# Exploring a minibinder for an MbtH family protein

The target is an MbtH family NRPS accessory protein from Nisaea.

Target sequence: MSETSPGQTDTPAATHQVLVNEEEQYCVWPAGKPVPAGWESVFSGTHEACTAHVEEVWTDMRPKSVRG

Starting binder sequence: SNRLLLRLQFIMEEKLTELGKDESLSVKDIEKELTNLARDYVKKYRKELGVEKVKVEVRRNKKEGYYVATVYLIRLEDGKEEMIQFPVPDPNNQ

Every structure and every effect on binding described here comes from computation, with nothing measured in an experiment.

## Step 1: Position 85

The binder's Q85, on strand 3, only grazes the target's Q25 and W39. What happens with a swap of Q to T at position 85?

The result is a better predicted binder and becomes the best design so far. T85 lightly touches the same residues and target N21, while the binder's N2 gains hydrogen bonds to the target backbone at W58 and M61. Threonine's branched side chain suits strands, so it may help by settling the binder's position.

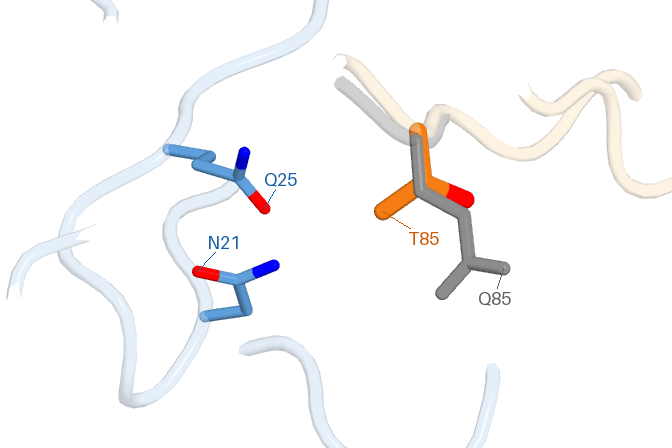
Q to T at position 85, with the old side chain gray, the new one orange, and target N21 and Q25 blue. Dashes in these pictures mark polar contacts in a single prediction; the description keeps to bonds found in a majority of the models.

## Step 2: Position 87

Further along strand 3, the binder's P87 nestles against target C27, W29, P36 and W39. How does P to V at position 87 fare?

Predicted binding is essentially unchanged, and the swap is not kept. V87 meets target W29, P36 and W39 but misses C27, and the binder's I84 loses its contact with target M61. In this design, another small nonpolar residue seems an adequate substitute.

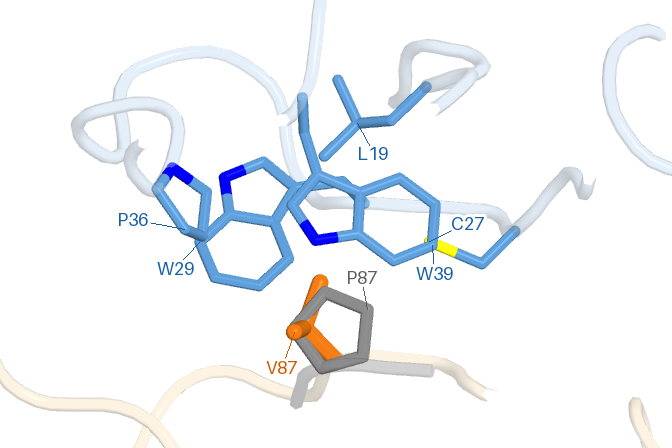
P to V at position 87, beside target C27, W29, P36 and W39.

## Step 3: Positions 85 and 88

On the binder's strand 3, T85 brushes target N21, Q25 and W39, and V88 brushes target W29. What follows from T to M at position 85 with V to W at position 88?

Predicted affinity decreases sharply, so both are dropped. M85 only skims target Q25 and W39, W88 skims target V28 and W29, and binder N2 loses its hydrogen bond to target M61. The added bulk brings no firm packing, and losing either strand-favoring residue could be costly.

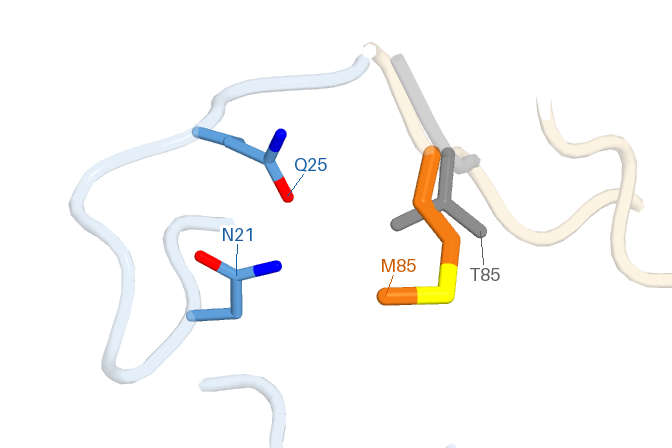
T to M at position 85, beside target N21 and Q25.

## Step 4: Position 84

The binder's I84, also on strand 3, rests on target M61. Does I to L at position 84 make a difference?

It makes little difference to predicted binding, and I84 stays. Leucine, the same size but branched differently, reaches target W58 as well as M61, yet the added contact brings no evident benefit.

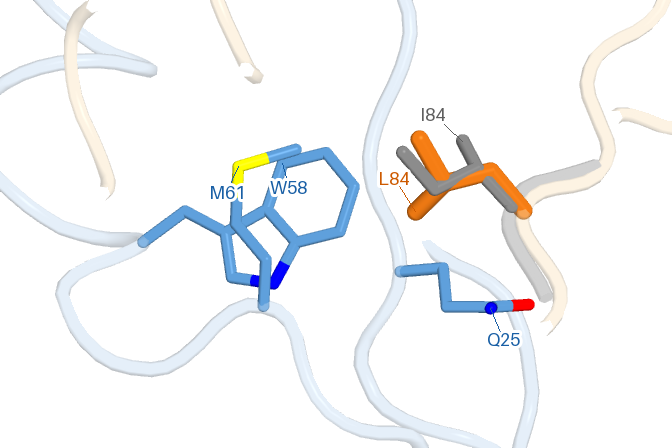
I to L at position 84, with target Q25, W58 and M61.

## Step 5: Positions 2 and 9

In helix 1, binder N2 hydrogen-bonds to the backbone of target W58 and M61 and leans on M61. Binder Q9 bonds to the backbone of target Y26 and lies against W58. What is the effect of N to V at position 2 with Q to F at position 9?

The pair is predicted to impair binding and is set aside. V2 contacts target T59 and M61, and F9 contacts M61. Binder F10 also leaves target V28, and binder R75 comes near the similarly positive target R62. Neither new side chain can form hydrogen bonds, which probably contributes to the loss.

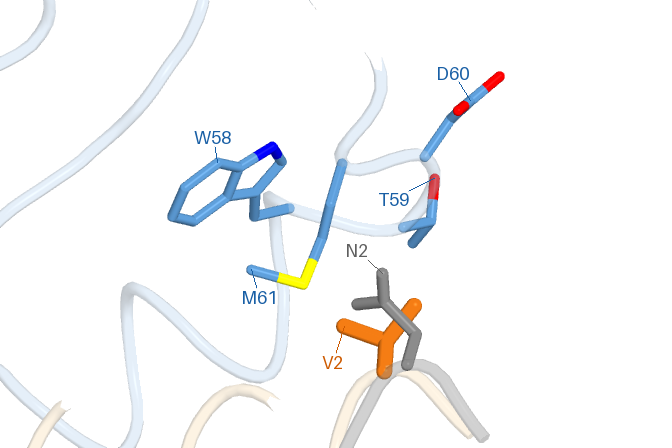
N to V at position 2, near target W58, T59, D60 and M61.

## Step 6: Positions 82 and 83

On strand 3, binder E82 scarcely reaches target R62, and binder M83 hydrogen-bonds through its backbone to target Q25. What comes of E to Y at position 82 with M to Y at position 83?

This is a predicted gain, and both swaps enter the best design so far. Y82 lies against target R62 and P63, while Y83 keeps the backbone bond and also meets P63. Aromatic rings pack well against arginine and proline, which may outweigh binder R75 coming close to target R62. Each tyrosine's share is unknown.

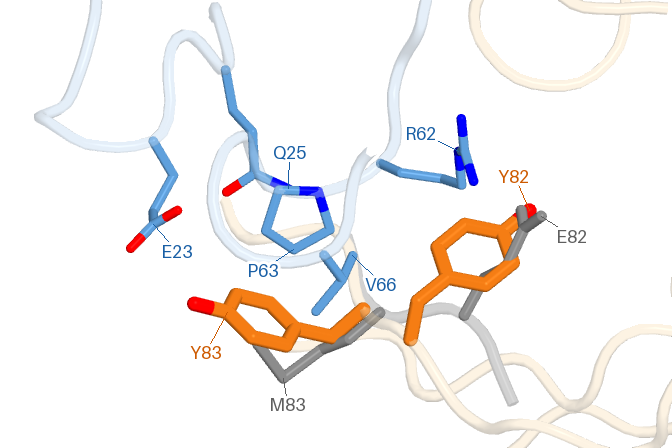
E to Y at position 82 and M to Y at position 83, with target Q25, R62 and P63.

## Step 7: Positions 3 and 10

In helix 1, binder R3 forms a salt bridge with target E55, and binder F10 covers target T51 and V54. How does the design respond to R to M at position 3 with F to D at position 10?

It becomes a poorer predicted binder, and neither swap is retained. M3 touches target E55 without pairing charges, and D10 makes no lasting target contact. The lost salt bridge, the lost nonpolar packing or both could be responsible.

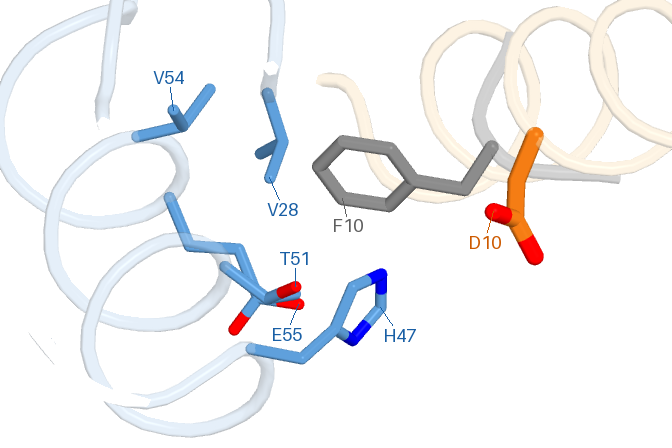
F to D at position 10, near target V28, T51, V54 and E55.

## Step 8: Positions 10 and 75

Binder F10 sits against target T51 and V54, while binder R75, on strand 2, lies near target R62. What about F to Y at position 10 with R to Q at position 75?

Predicted affinity increases, and both swaps carry forward. Y10 keeps the contact with target T51 but not V54, Q75 has no stable target contact, and binder Y66 loses its packing against target W29. Relief of repulsion between the arginines is a plausible reason, although this step cannot separate the swaps.

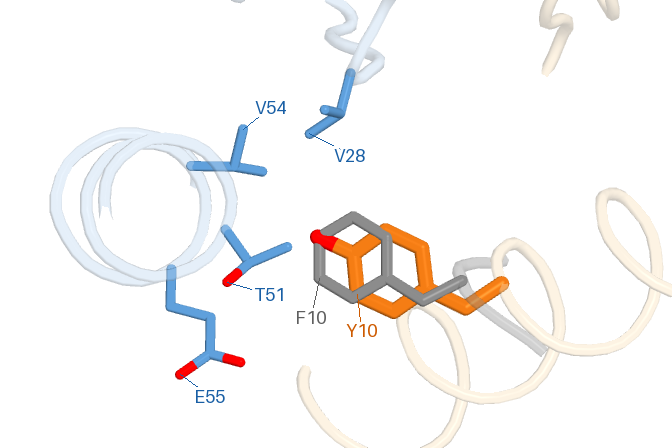
F to Y at position 10, with target V28, T51, V54 and E55.

## Step 9: Position 87

Binder P87 still sits among target C27, W29, P36 and W39. What does P to V at position 87 do in the present design?

This time it brings a large predicted loss, so proline stays. Valine again keeps the other contacts and misses target C27, while binder Y66 regains target W29. Proline's rigid ring may matter more in this version of the binder, but the contacts do not explain the contrast with step 2.

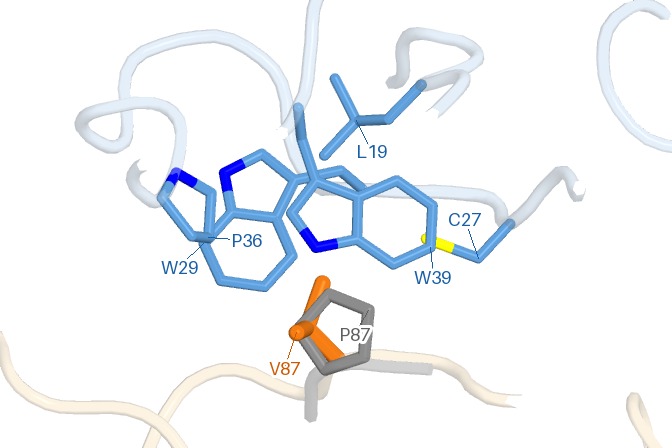
P to V at position 87, among target L19, C27, W29, P36 and W39.

## Step 10: Position 89

The binder's P89, on strand 3, presses against target W29, P30 and K33. How does P to A at position 89 turn out?

The swap is predicted to impair binding and is discarded. A89 touches target W29 and P30 but no longer K33. Alanine offers less surface and restrains the backbone less, and either could loosen this end of the interface.

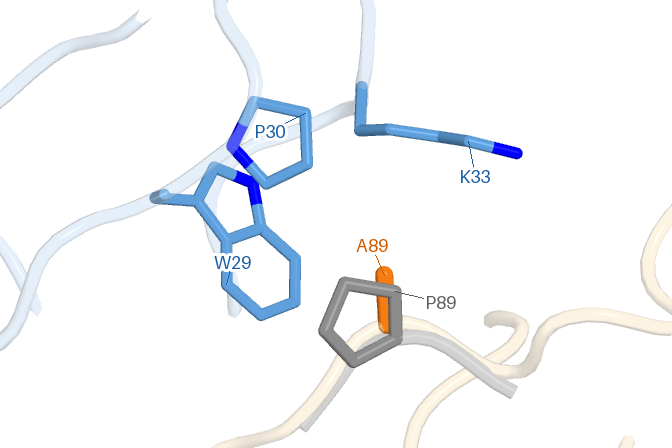
P to A at position 89, beside target W29, P30 and K33.

## Step 11: Positions 87 and 89

Both binder prolines touch target W29, with P87 also meeting target C27, P36 and W39, and P89 meeting target P30 and K33. What if P to V at position 87 accompanies P to A at position 89?

Predicted affinity decreases, though less than with the valine alone, and both prolines remain. V87 misses target C27, which binder F86 now contacts, and binder Y66 reaches target W29. These contacts may partly compensate. A89 keeps all of proline's partners here, so alanine need not lose target K33.

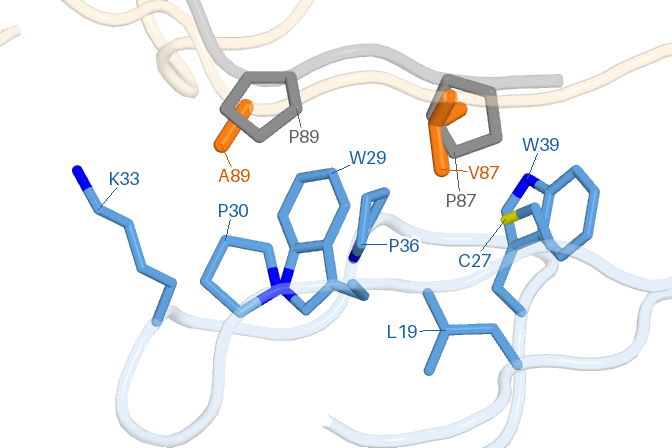
P to V at position 87 and P to A at position 89, with target C27, W29, P30, K33, P36 and W39.

## Step 12: Position 84

Binder I84 continues to lean on target M61. How does I to L at position 84 compare with the best design so far?

It gives a poorer predicted binder, and isoleucine is retained. L84 contacts target W58 and M61, just as in the neutral step 4, so the contacts leave the loss unexplained.

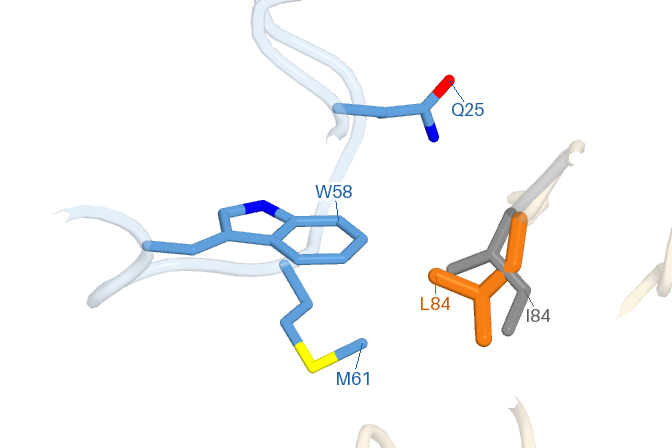
I to L at position 84, near target Q25, W58 and M61.

## Step 13: Positions 10 and 84

Binder Y10 touches target T51, and binder I84 touches target M61. What results from Y to F at position 10 with I to L at position 84?

The outcome is a predicted loss, and neither is adopted. F10 adds target V54 and L84 adds target W58, showing that a broader footprint is no guarantee of improvement. Since the leucine alone is also unfavorable, this step does not establish whether tyrosine's hydroxyl matters.

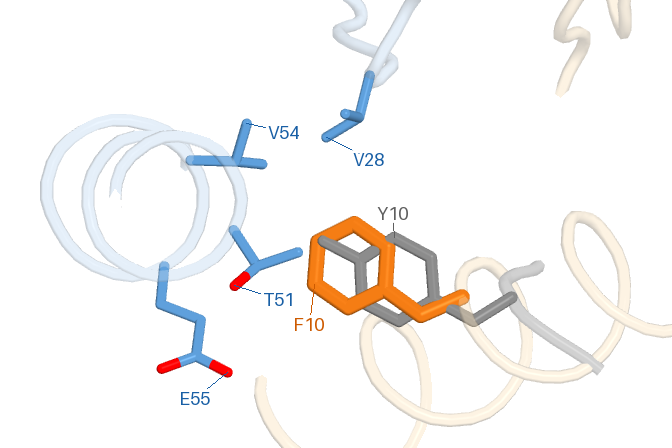
Y to F at position 10, beside target V28, T51, V54 and E55.

## Step 14: Positions 41 and 87

Binder Y41, in helix 2, has no persistent target contact, whereas binder P87 fits against target C27, W29, P36 and W39. Where does Y to F at position 41 with P to V at position 87 lead?

It leads to a much poorer predicted binder, and both swaps are dropped. F41 likewise makes no lasting contact, V87 loses target C27, and binder Y66 picks up target W29. The resemblance to step 9 points to valine as the likely cause.

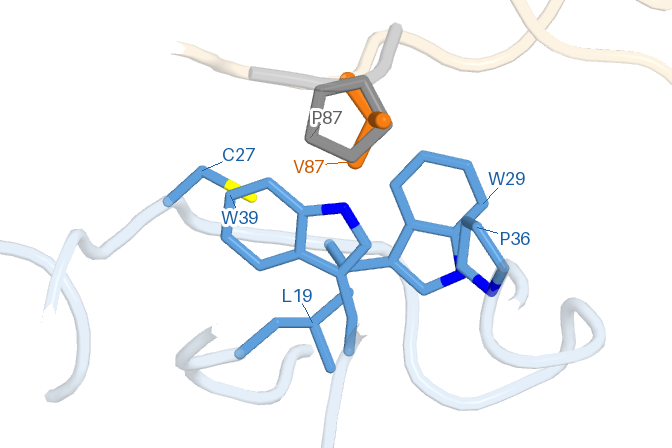
P to V at position 87, with target C27, W29, P36 and W39.

## Step 15: Position 82

Binder Y82 lies against target R62 and P63. What does Y to D at position 82, placing a negative charge by that arginine, do?

Predicted affinity decreases, so tyrosine stays. D82 touches target R62 without forming a salt bridge and loses P63, while binder I84 parts from target M61. A broad ring appears to suit this patch better than a short acidic side chain.

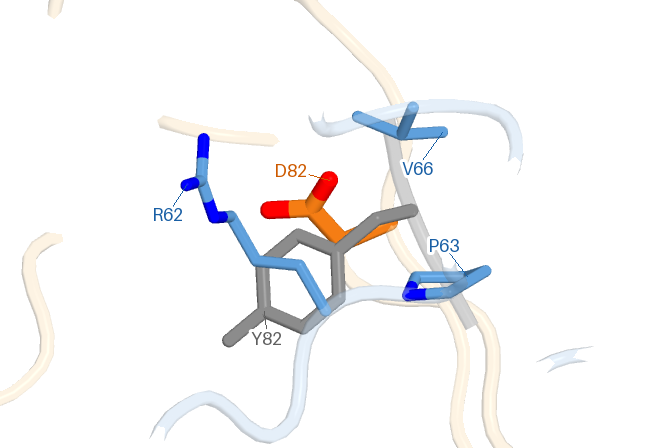
Y to D at position 82, near target R62, P63 and V66.

## Step 16: Positions 83 and 88

Binder Y83 bonds through its backbone to target Q25 and rests on P63, while binder V88 grazes target W29. How does Y to V at position 83 fare alongside V to Y at position 88?

The pair is predicted to impair binding severely and is not kept. V83 preserves the backbone bond but loses target P63, and Y88 only brushes target W29. Binder Q9 and I84 also lose their packing against target W58 and M61, respectively. Either swap could be at fault, though step 3 also pairs an aromatic residue at position 88 with a large predicted loss.

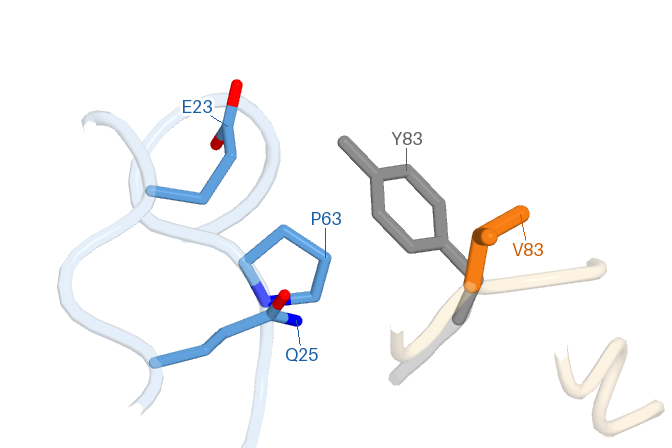
Y to V at position 83, beside target E23, Q25 and P63.

## Step 17: Position 10

In helix 1, binder Y10 rests on target T51. What happens with Y to T at position 10?

This is a predicted loss, and Y10 remains. T10 makes no sustained target contact, probably because it is too short, and threonine also tends to suit helices poorly.

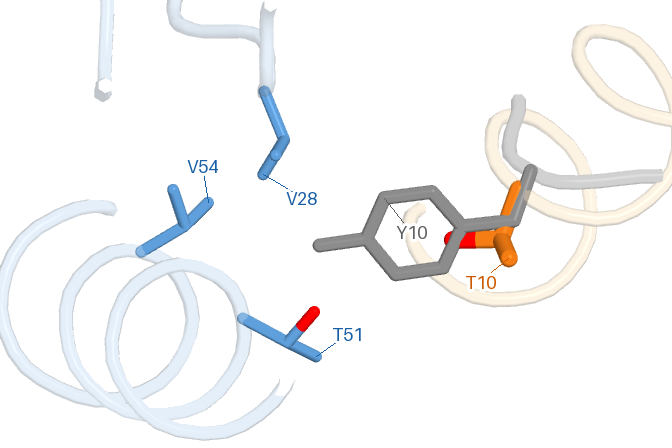
Y to T at position 10, with target V28, T51 and V54.

## The resulting design and its lessons

The best design overall comes from step 8 and is a far better predicted binder than the start, with a confidently modelled interface. It carries F to Y at position 10, R to Q at position 75, E to Y at position 82, M to Y at position 83 and Q to T at position 85.

Final binder sequence: SNRLLLRLQYIMEEKLTELGKDESLSVKDIEKELTNLARDYVKKYRKELGVEKVKVEVRRNKKEGYYVATVYLIQLEDGKEYYITFPVPDPNNQ

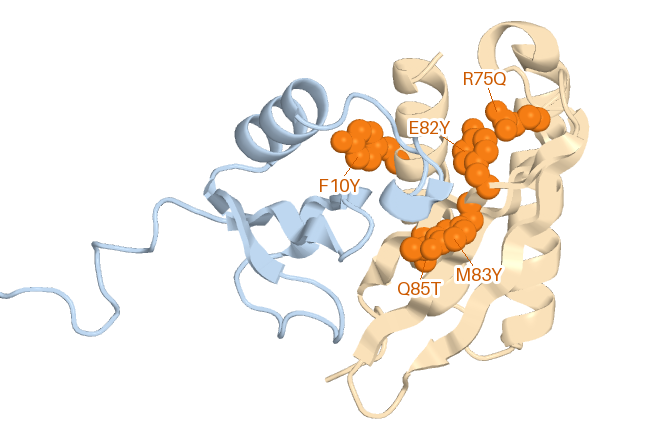
The final complex, with the target pale blue, the binder pale orange and side chains that differ from the start as orange spheres.

In the binder's helix 1, the predictions favor polar side chains with specific partners: N2 and Q9 for the target backbone, and R3 for target E55, though each is tested only in a paired swap. Binder L5 and L6, never varied, supply nonpolar packing around target M61, and position 10 does best with an aromatic ring that reaches target T51.

On strand 3, the predictions favor tyrosines at 82 and 83 against the target's R62 and P63 patch, isoleucine at 84 against target M61, threonine at 85, and prolines at 87 and 89 around target W29.

They argue against short polar residues at 10, aspartate at 82 and replacing either proline. Less certainly, they disfavor a large aromatic residue at 88 and a positive charge at 75 near target R62. Leucine at 84 and valine at 87 are also best avoided here: both are neutral early on, yet become predicted losses once other parts of the binder change.